Q: The target is thioredoxin from Planococcaceae.

Target sequence: MMTEQQYFENGISLESYMAQMESNQQKSYSIYEKFELPKDPEFLALLKDKKPHVLVITEDWSGDAMMNNAILRKIADAADLEVHCISRDDNLELMDRYLTNGERLIPKYIVLSEAGEVLGEWGPRAPKVQEFVDKKKSVLPEKEDPQYKLHMKTVTGEILDGFVYNDDFWHVVYEEFRQVFQTALTSSK

Starting minibinder: MAGKLKKFVKRLRRAVRRIIRRQGENAEAARDLLELLQVYDFLLEDKELEEFLDDIFEAAEEFSEENRESVSPESLEELAEEVERGREEARQ

A model of the two together, with the target as the first chain:
Amino acid sequence: MMTEQQYFENGISLESYMAQMESNQQKSYSIYEKFELPKDPEFLALLKDKKPHVLVITEDWSGDAMMNNAILRKIADAADLEVHCISRDDNLELMDRYLTNGERLIPKYIVLSEAGEVLGEWGPRAPKVQEFVDKKKSVLPEKEDPQYKLHMKTVTGEILDGFVYNDDFWHVVYEEFRQVFQTALTSSK
Amino acid sequence: MAGKLKKFVKRLRRAVRRIIRRQGENAEAARDLLELLQVYDFLLEDKELEEFLDDIFEAAEEFSEENRESVSPESLEELAEEVERGREEARQ
């Protein structure tokens, strides 16, 4: 059974992953370019002192990954954080060790110590973002509805537009990352 | 199983993207198919995707039938091969 550190070593950098995206690439770059990192010198100093790295289980078809990865990349730029990405679909053995409510939900972020030990995990979605998604999905008809494909397209577009254009969600995601890093790096275990 | 279904959809999306690149501005139908595949990937979890698998096969097959004269035979064969591979994987 491979360790999380071994999966990290086999992964590609977040920069390379984003450059290779086949779906959602332009949306992800748009968020990355527009997101302005909140000023928090103590948080950045913590990251630079503890030197964690992050393993991400991700796929480019995920709208959550498209948004969250862009936010993480801004943190990583500022803190010289190493972030490596692996495909969920090619790494189901690891994915099954990081289920969310029994399901293979992505993205999943695994915080590793400098030595490669698991310190924490987060994902796939911030609670406030989940509330938005749930509200949008609540209008979907039954599968048997002749118009369900049109409704699915409309709902998907509205959710993705929220992720791409509502910078409140970007800051909510940033705060989730900040909290998981602080918890992971200040807990003595 | 579930990982095979998402990988199948990924291969199918890649085949459709090749069609789009070859058609350029005339690729409206192929872009519509790609959008549908992306919607299924985004909205459906692994076990829900299995329930829509026949819809995915049918969408790709309908695209091929409706666009037989506008898409190269080579591109349609590539798409058909991915659909058949997906059908075989689903039976296993």

All structures and binding effects here are inferred by computation, not measured.

The first mutant carries E35Q in the binder's helix 2, where the glutamate only grazes target K153. What happens?

A: Predicted affinity is much lower, and the mutant cannot be placed reliably on the target. So faint a contact does not explain so large a loss. The starting design remains the parent, the best design so far.

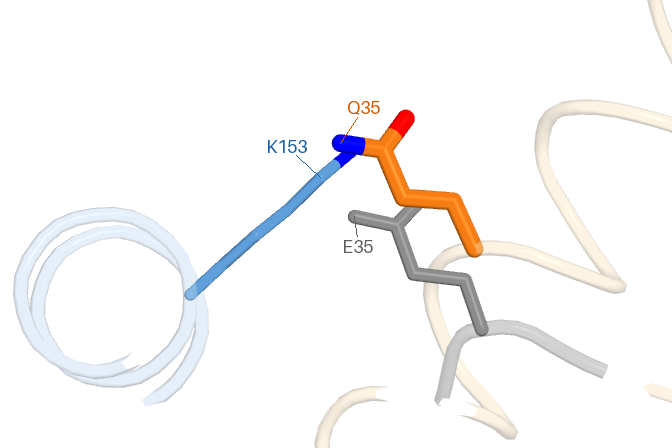
E35Q beside target K153, with the old side chain in gray, the new one in orange and target residues in blue. Only one of the repeated predictions is pictured each time, with dashes for its possible hydrogen bonds; the text follows the consensus of the predictions, so the two can differ.

Q: Binder L44, in the loop after helix 2, rests against target M152. What does L44T do?

A: It is predicted to diminish binding sharply, so leucine stays. No dependable bound structure emerges, but threonine may be too short and polar to replace leucine against the methionine.

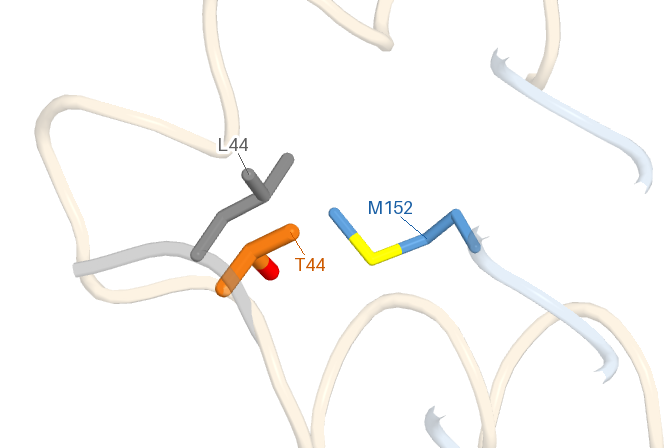
L44T shown with target M152.

Q: In helix 2, binder V39 touches target M152, K153 and T156. How does V39A fare?

A: Predicted affinity is much higher, and this mutant becomes the parent. Alanine keeps all three neighbors. Binder R13 now reaches target W61, binder F42 reaches target F163, and binder L43 makes a backbone hydrogen bond to target K137, though binder R17 loses its bond to the backbone of target E22. The smaller side chain probably lets the helix settle more comfortably.

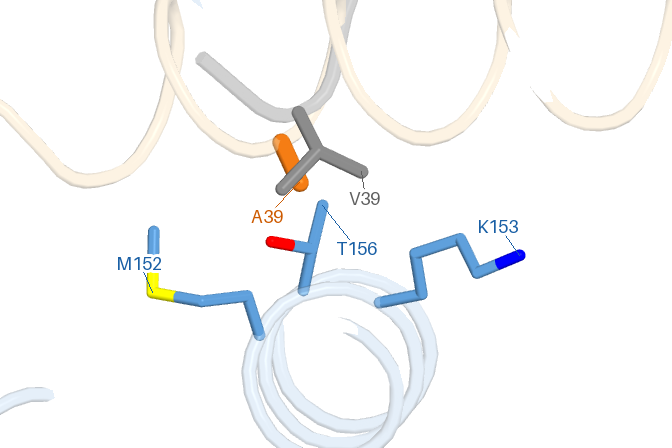
V39A among target M152, K153 and T156.

Q: One turn earlier, binder L36 lies against target K149 and K153. What about L36F?

A: That substitution is predicted to diminish binding and is not kept. Phenylalanine holds on to target K149 alone, while binder A39 loses target M152 and K153, and binder F42 loses target F163. The bulky ring may prop the helix away from the surface.

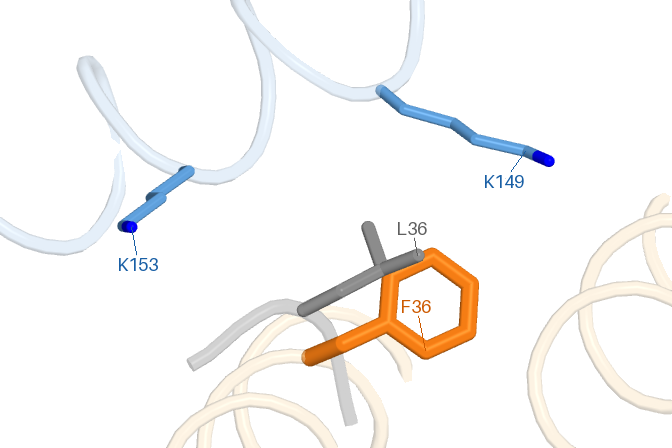
L36F with target K149 and K153.

Q: Binder R14 in helix 1 forms a salt bridge with target E22. What follows from R14H?

A: Lower predicted affinity, so the parent keeps arginine. Histidine hydrogen-bonds to target E22, but it is shorter and mostly uncharged, and that bond probably cannot make up for the salt bridge.

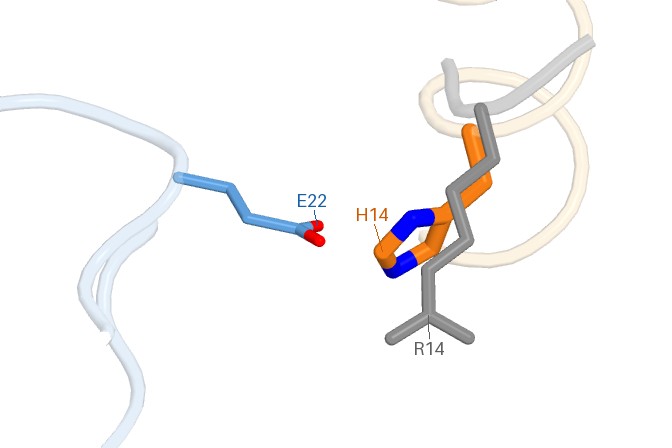
R14H next to target E22.

Q: Binder D41 in helix 2 sits against target W61. What is the effect of D41A?

A: It is predicted to boost binding and joins V39A in the parent. Alanine still touches the tryptophan, likely without the cost of stripping water from a carboxylate. Nearby, binder F42 trades target T156 and F163 for S62, binder Y40 leaves target M152, and binder K47 forms a salt bridge with target E103.

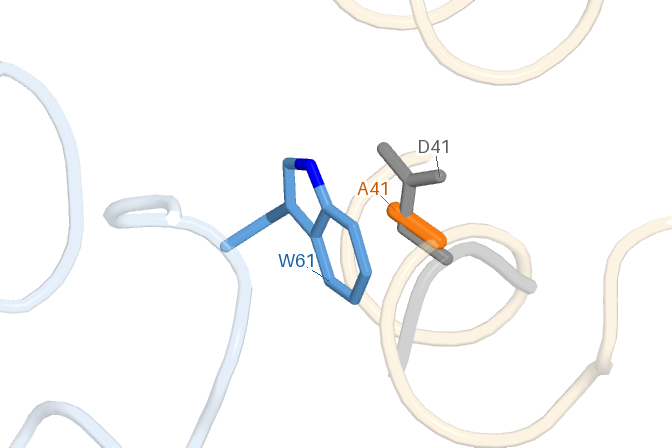
D41A beside target W61.

Q: In helix 1, binder K7 touches target D89 and forms a salt bridge with target D90. How does K7Y compare?

A: Predicted affinity is far lower, and lysine stays. Tyrosine still meets target D89, but the salt bridge is gone. This acidic patch appears to need a positive partner.

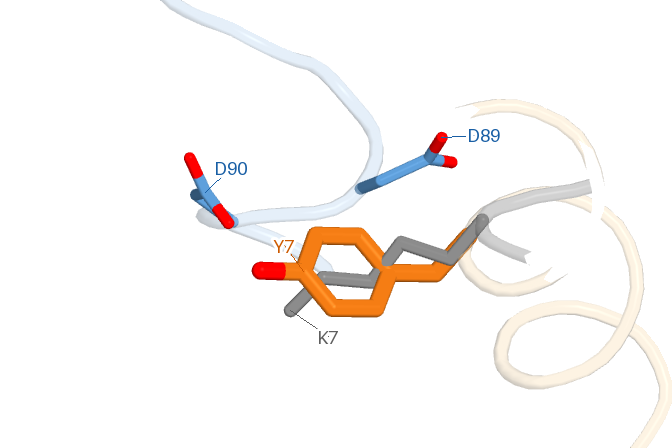
K7Y with target D89 and D90.

Q: Back at binder L44, the loop residue against target M152, what does L44K do?

A: It is predicted to diminish binding greatly, leaving the parent unchanged. There is no trustworthy bound arrangement from which to read new contacts. Lysine has the length that threonine lacks, so the likely shared problem is polarity at a hydrophobic spot.

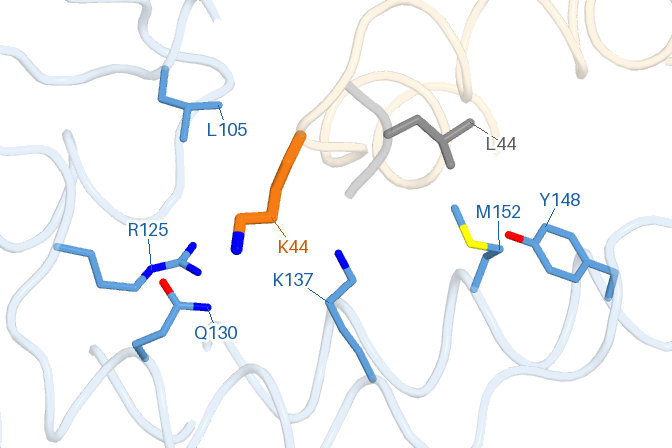
L44K laid onto the earlier design's pose, with target L105, R125, Q130, K137, Y148 and M152.

Q: Next in that loop, binder E45 touches target E103, bringing two negative charges together. What about E45T?

A: This one is predicted to boost binding strongly, and the parent now carries V39A, D41A and E45T. Threonine keeps the contact with target E103 without the charge, so relief of repulsion is the likely reason. Binder E35 and Y40 also settle against target K153 and M152, respectively, and binder D55 gains a salt bridge to target K143.

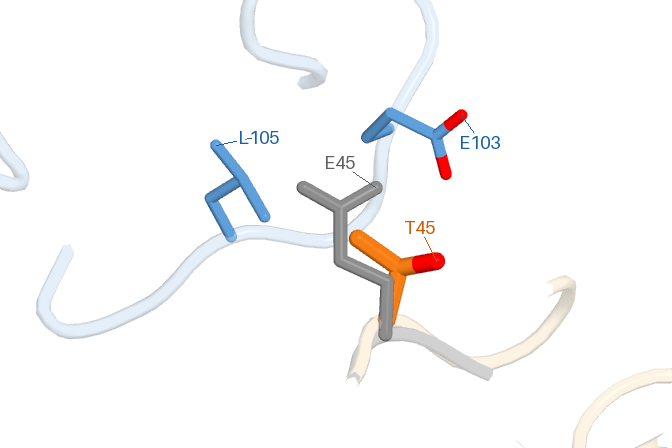
E45T near target E103 and L105.

Q: At the end of helix 2, binder L43 contacts target M152 and T156 and makes a backbone hydrogen bond to target K137. What happens with L43Y?

A: Predicted affinity is lower, so leucine is retained. Tyrosine lies against target K137, L140 and M152, giving up the hydrogen bond and target T156. Helix 3 also rearranges its contacts with target K143: binder E48 and E51 gain salt bridges, while the D55 bridge and the E51 backbone bond disappear. The larger ring probably cannot sit where leucine does.

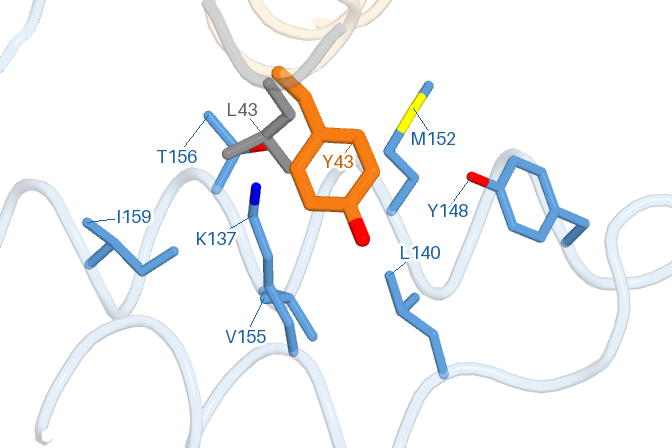
L43Y amid target residues including K137, L140, M152 and T156.

Q: Binder F52 in helix 3 leans on target K143 and Y148. What does F52Y change?

A: Predicted affinity is about the same, and the parent stands. Tyrosine keeps both contacts and adds a hydrogen bond to target Y148, while binder D32 pairs with target K153. The new bonds may do little more than replace interactions with water.

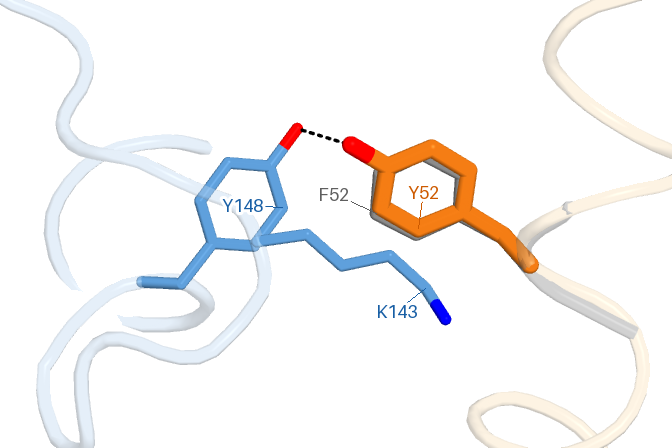
F52Y with target K143 and Y148.

Q: In this parent, binder E35 rests against target K153. How does E35Q behave here?

A: It leaves predicted binding essentially unchanged and is not carried forward. Glutamine still touches target K153, which gains a salt bridge from binder D32. The same substitution is very costly in the starting design, so its effect seems to depend on background. Perhaps a better-fitting interface absorbs a change that a marginal one cannot.

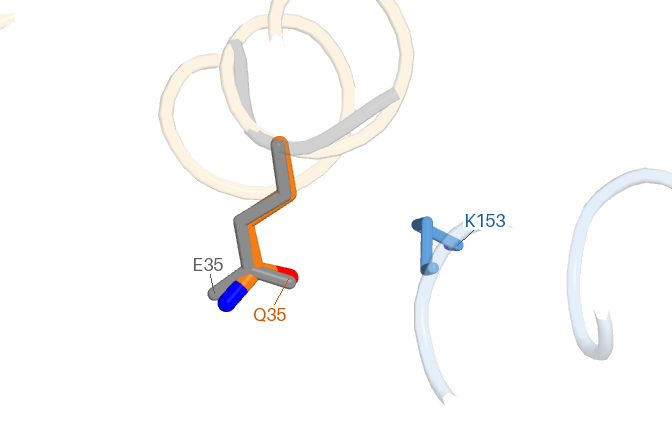
E35Q next to target K153.

Q: And E35Y, at that same contact with target K153?

A: Again predicted affinity hardly moves, and the parent keeps glutamate. Tyrosine lies against the lysine, the salt bridge from binder D32 appears, and binder R14 packs less closely with target E22. In this background, position 35 seems not to need a charge.

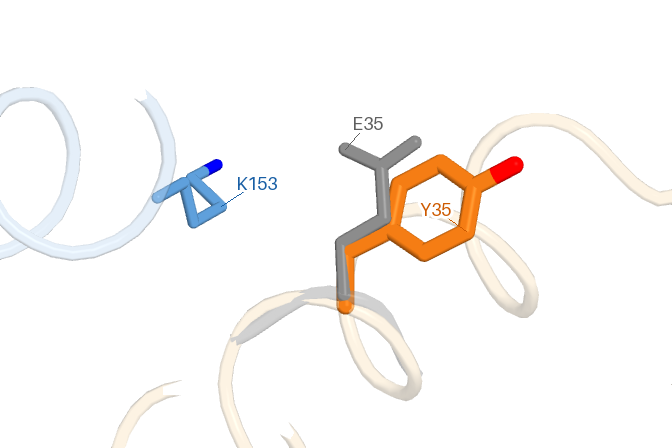
E35Y beside target K153.

Q: Binder E51 in helix 3 has a backbone hydrogen bond with target K143. What comes of E51W?

A: No appreciable change in predicted affinity, so there is no new parent. Tryptophan only brushes target K143 and the hydrogen bond is lost, suggesting that this position contributes little.

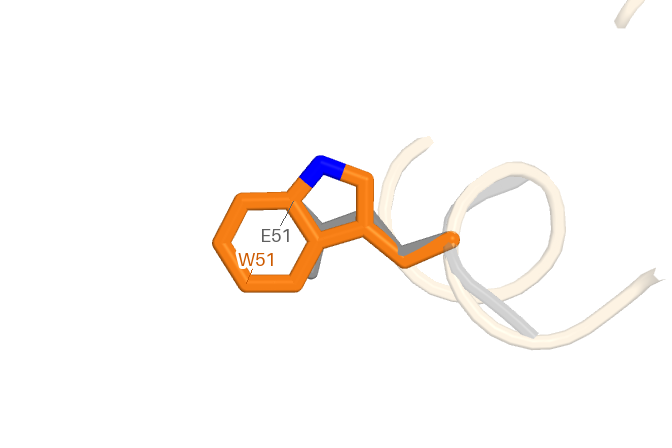
E51W, with no target residue close enough to be drawn.

Q: Returning to binder L36, against target K149 and K153, what does L36A do?

A: It is predicted to diminish binding and is set aside. Alanine still touches both lysines, though binder D55 loses its salt bridge to target K143. A methyl group probably covers less of the lysines' hydrocarbon stems. With phenylalanine also disfavored, leucine looks well matched in size and shape.

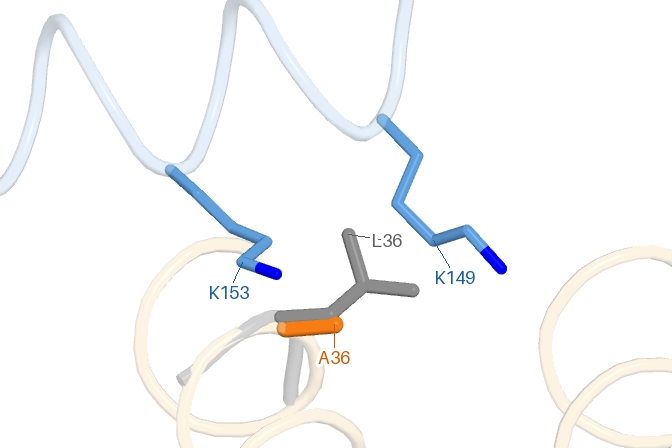
L36A with target K149 and K153.

Q: What about L44M, where the binder's loop leucine meets target M152?

A: Predicted affinity is similar, and the parent stays as it is. Methionine preserves that contact, although binder L43 loses target T156 and binder D55 loses its bridge to target K143. Taken with threonine and lysine, this suggests that the site needs a sizable hydrophobic side chain, not necessarily leucine.

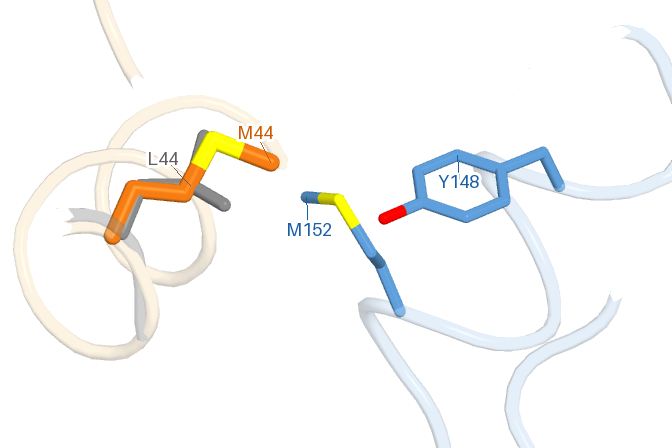
L44M near target Y148 and M152.

Q: Which design ranks best overall?

A: The one combining V39A, D41A and E45T. Its predicted affinity is far higher than that of the start, and its interface is modelled with confidence.

Final sequence: MAGKLKKFVKRLRRAVRRIIRRQGENAEAARDLLELLQAYAFLLTDKELEEFLDDIFEAAEEFSEENRESVSPESLEELAEEVERGREEARQ

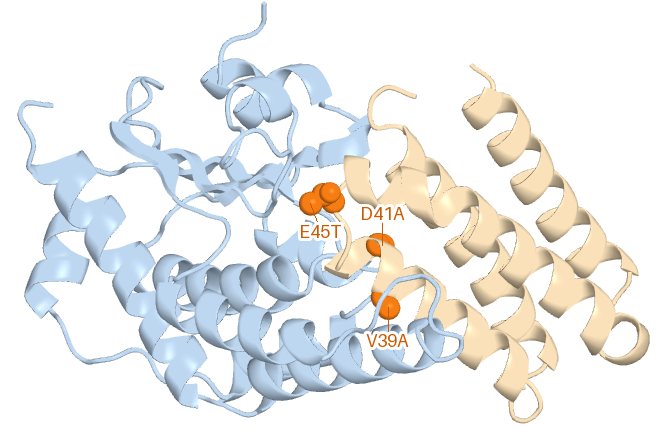
The whole final complex, with the target in pale blue, the binder in pale orange and the side chains that differ from the start as orange spheres.

Q: What does this target want from a binder?

A: The predictions favor a closely fitted hydrophobic face on helix 2 and the following loop, set against the target helix bearing K149, M152, K153 and T156. On the binder, that means leucine at 36 and 43, a small alanine at 39, and leucine or methionine at 44. Binder F42 also contacts target I159 and L160, though no mutant tests it. Alanine at binder position 41 suits target W61, and neutral threonine at 45 suits target E103. On helix 1, the predictions favor positive charges, with binder K7 facing target D90 and binder R14 facing target E22.

They disfavor aromatic rings at binder positions 36 and 43, trimming 36 to alanine, polar or charged residues at 44, acids at 41 and 45, and loss of the charge at 7 or 14. Once the three retained substitutions are in place, positions 35, 51 and 52 tolerate the changes tried but offer no predicted gain.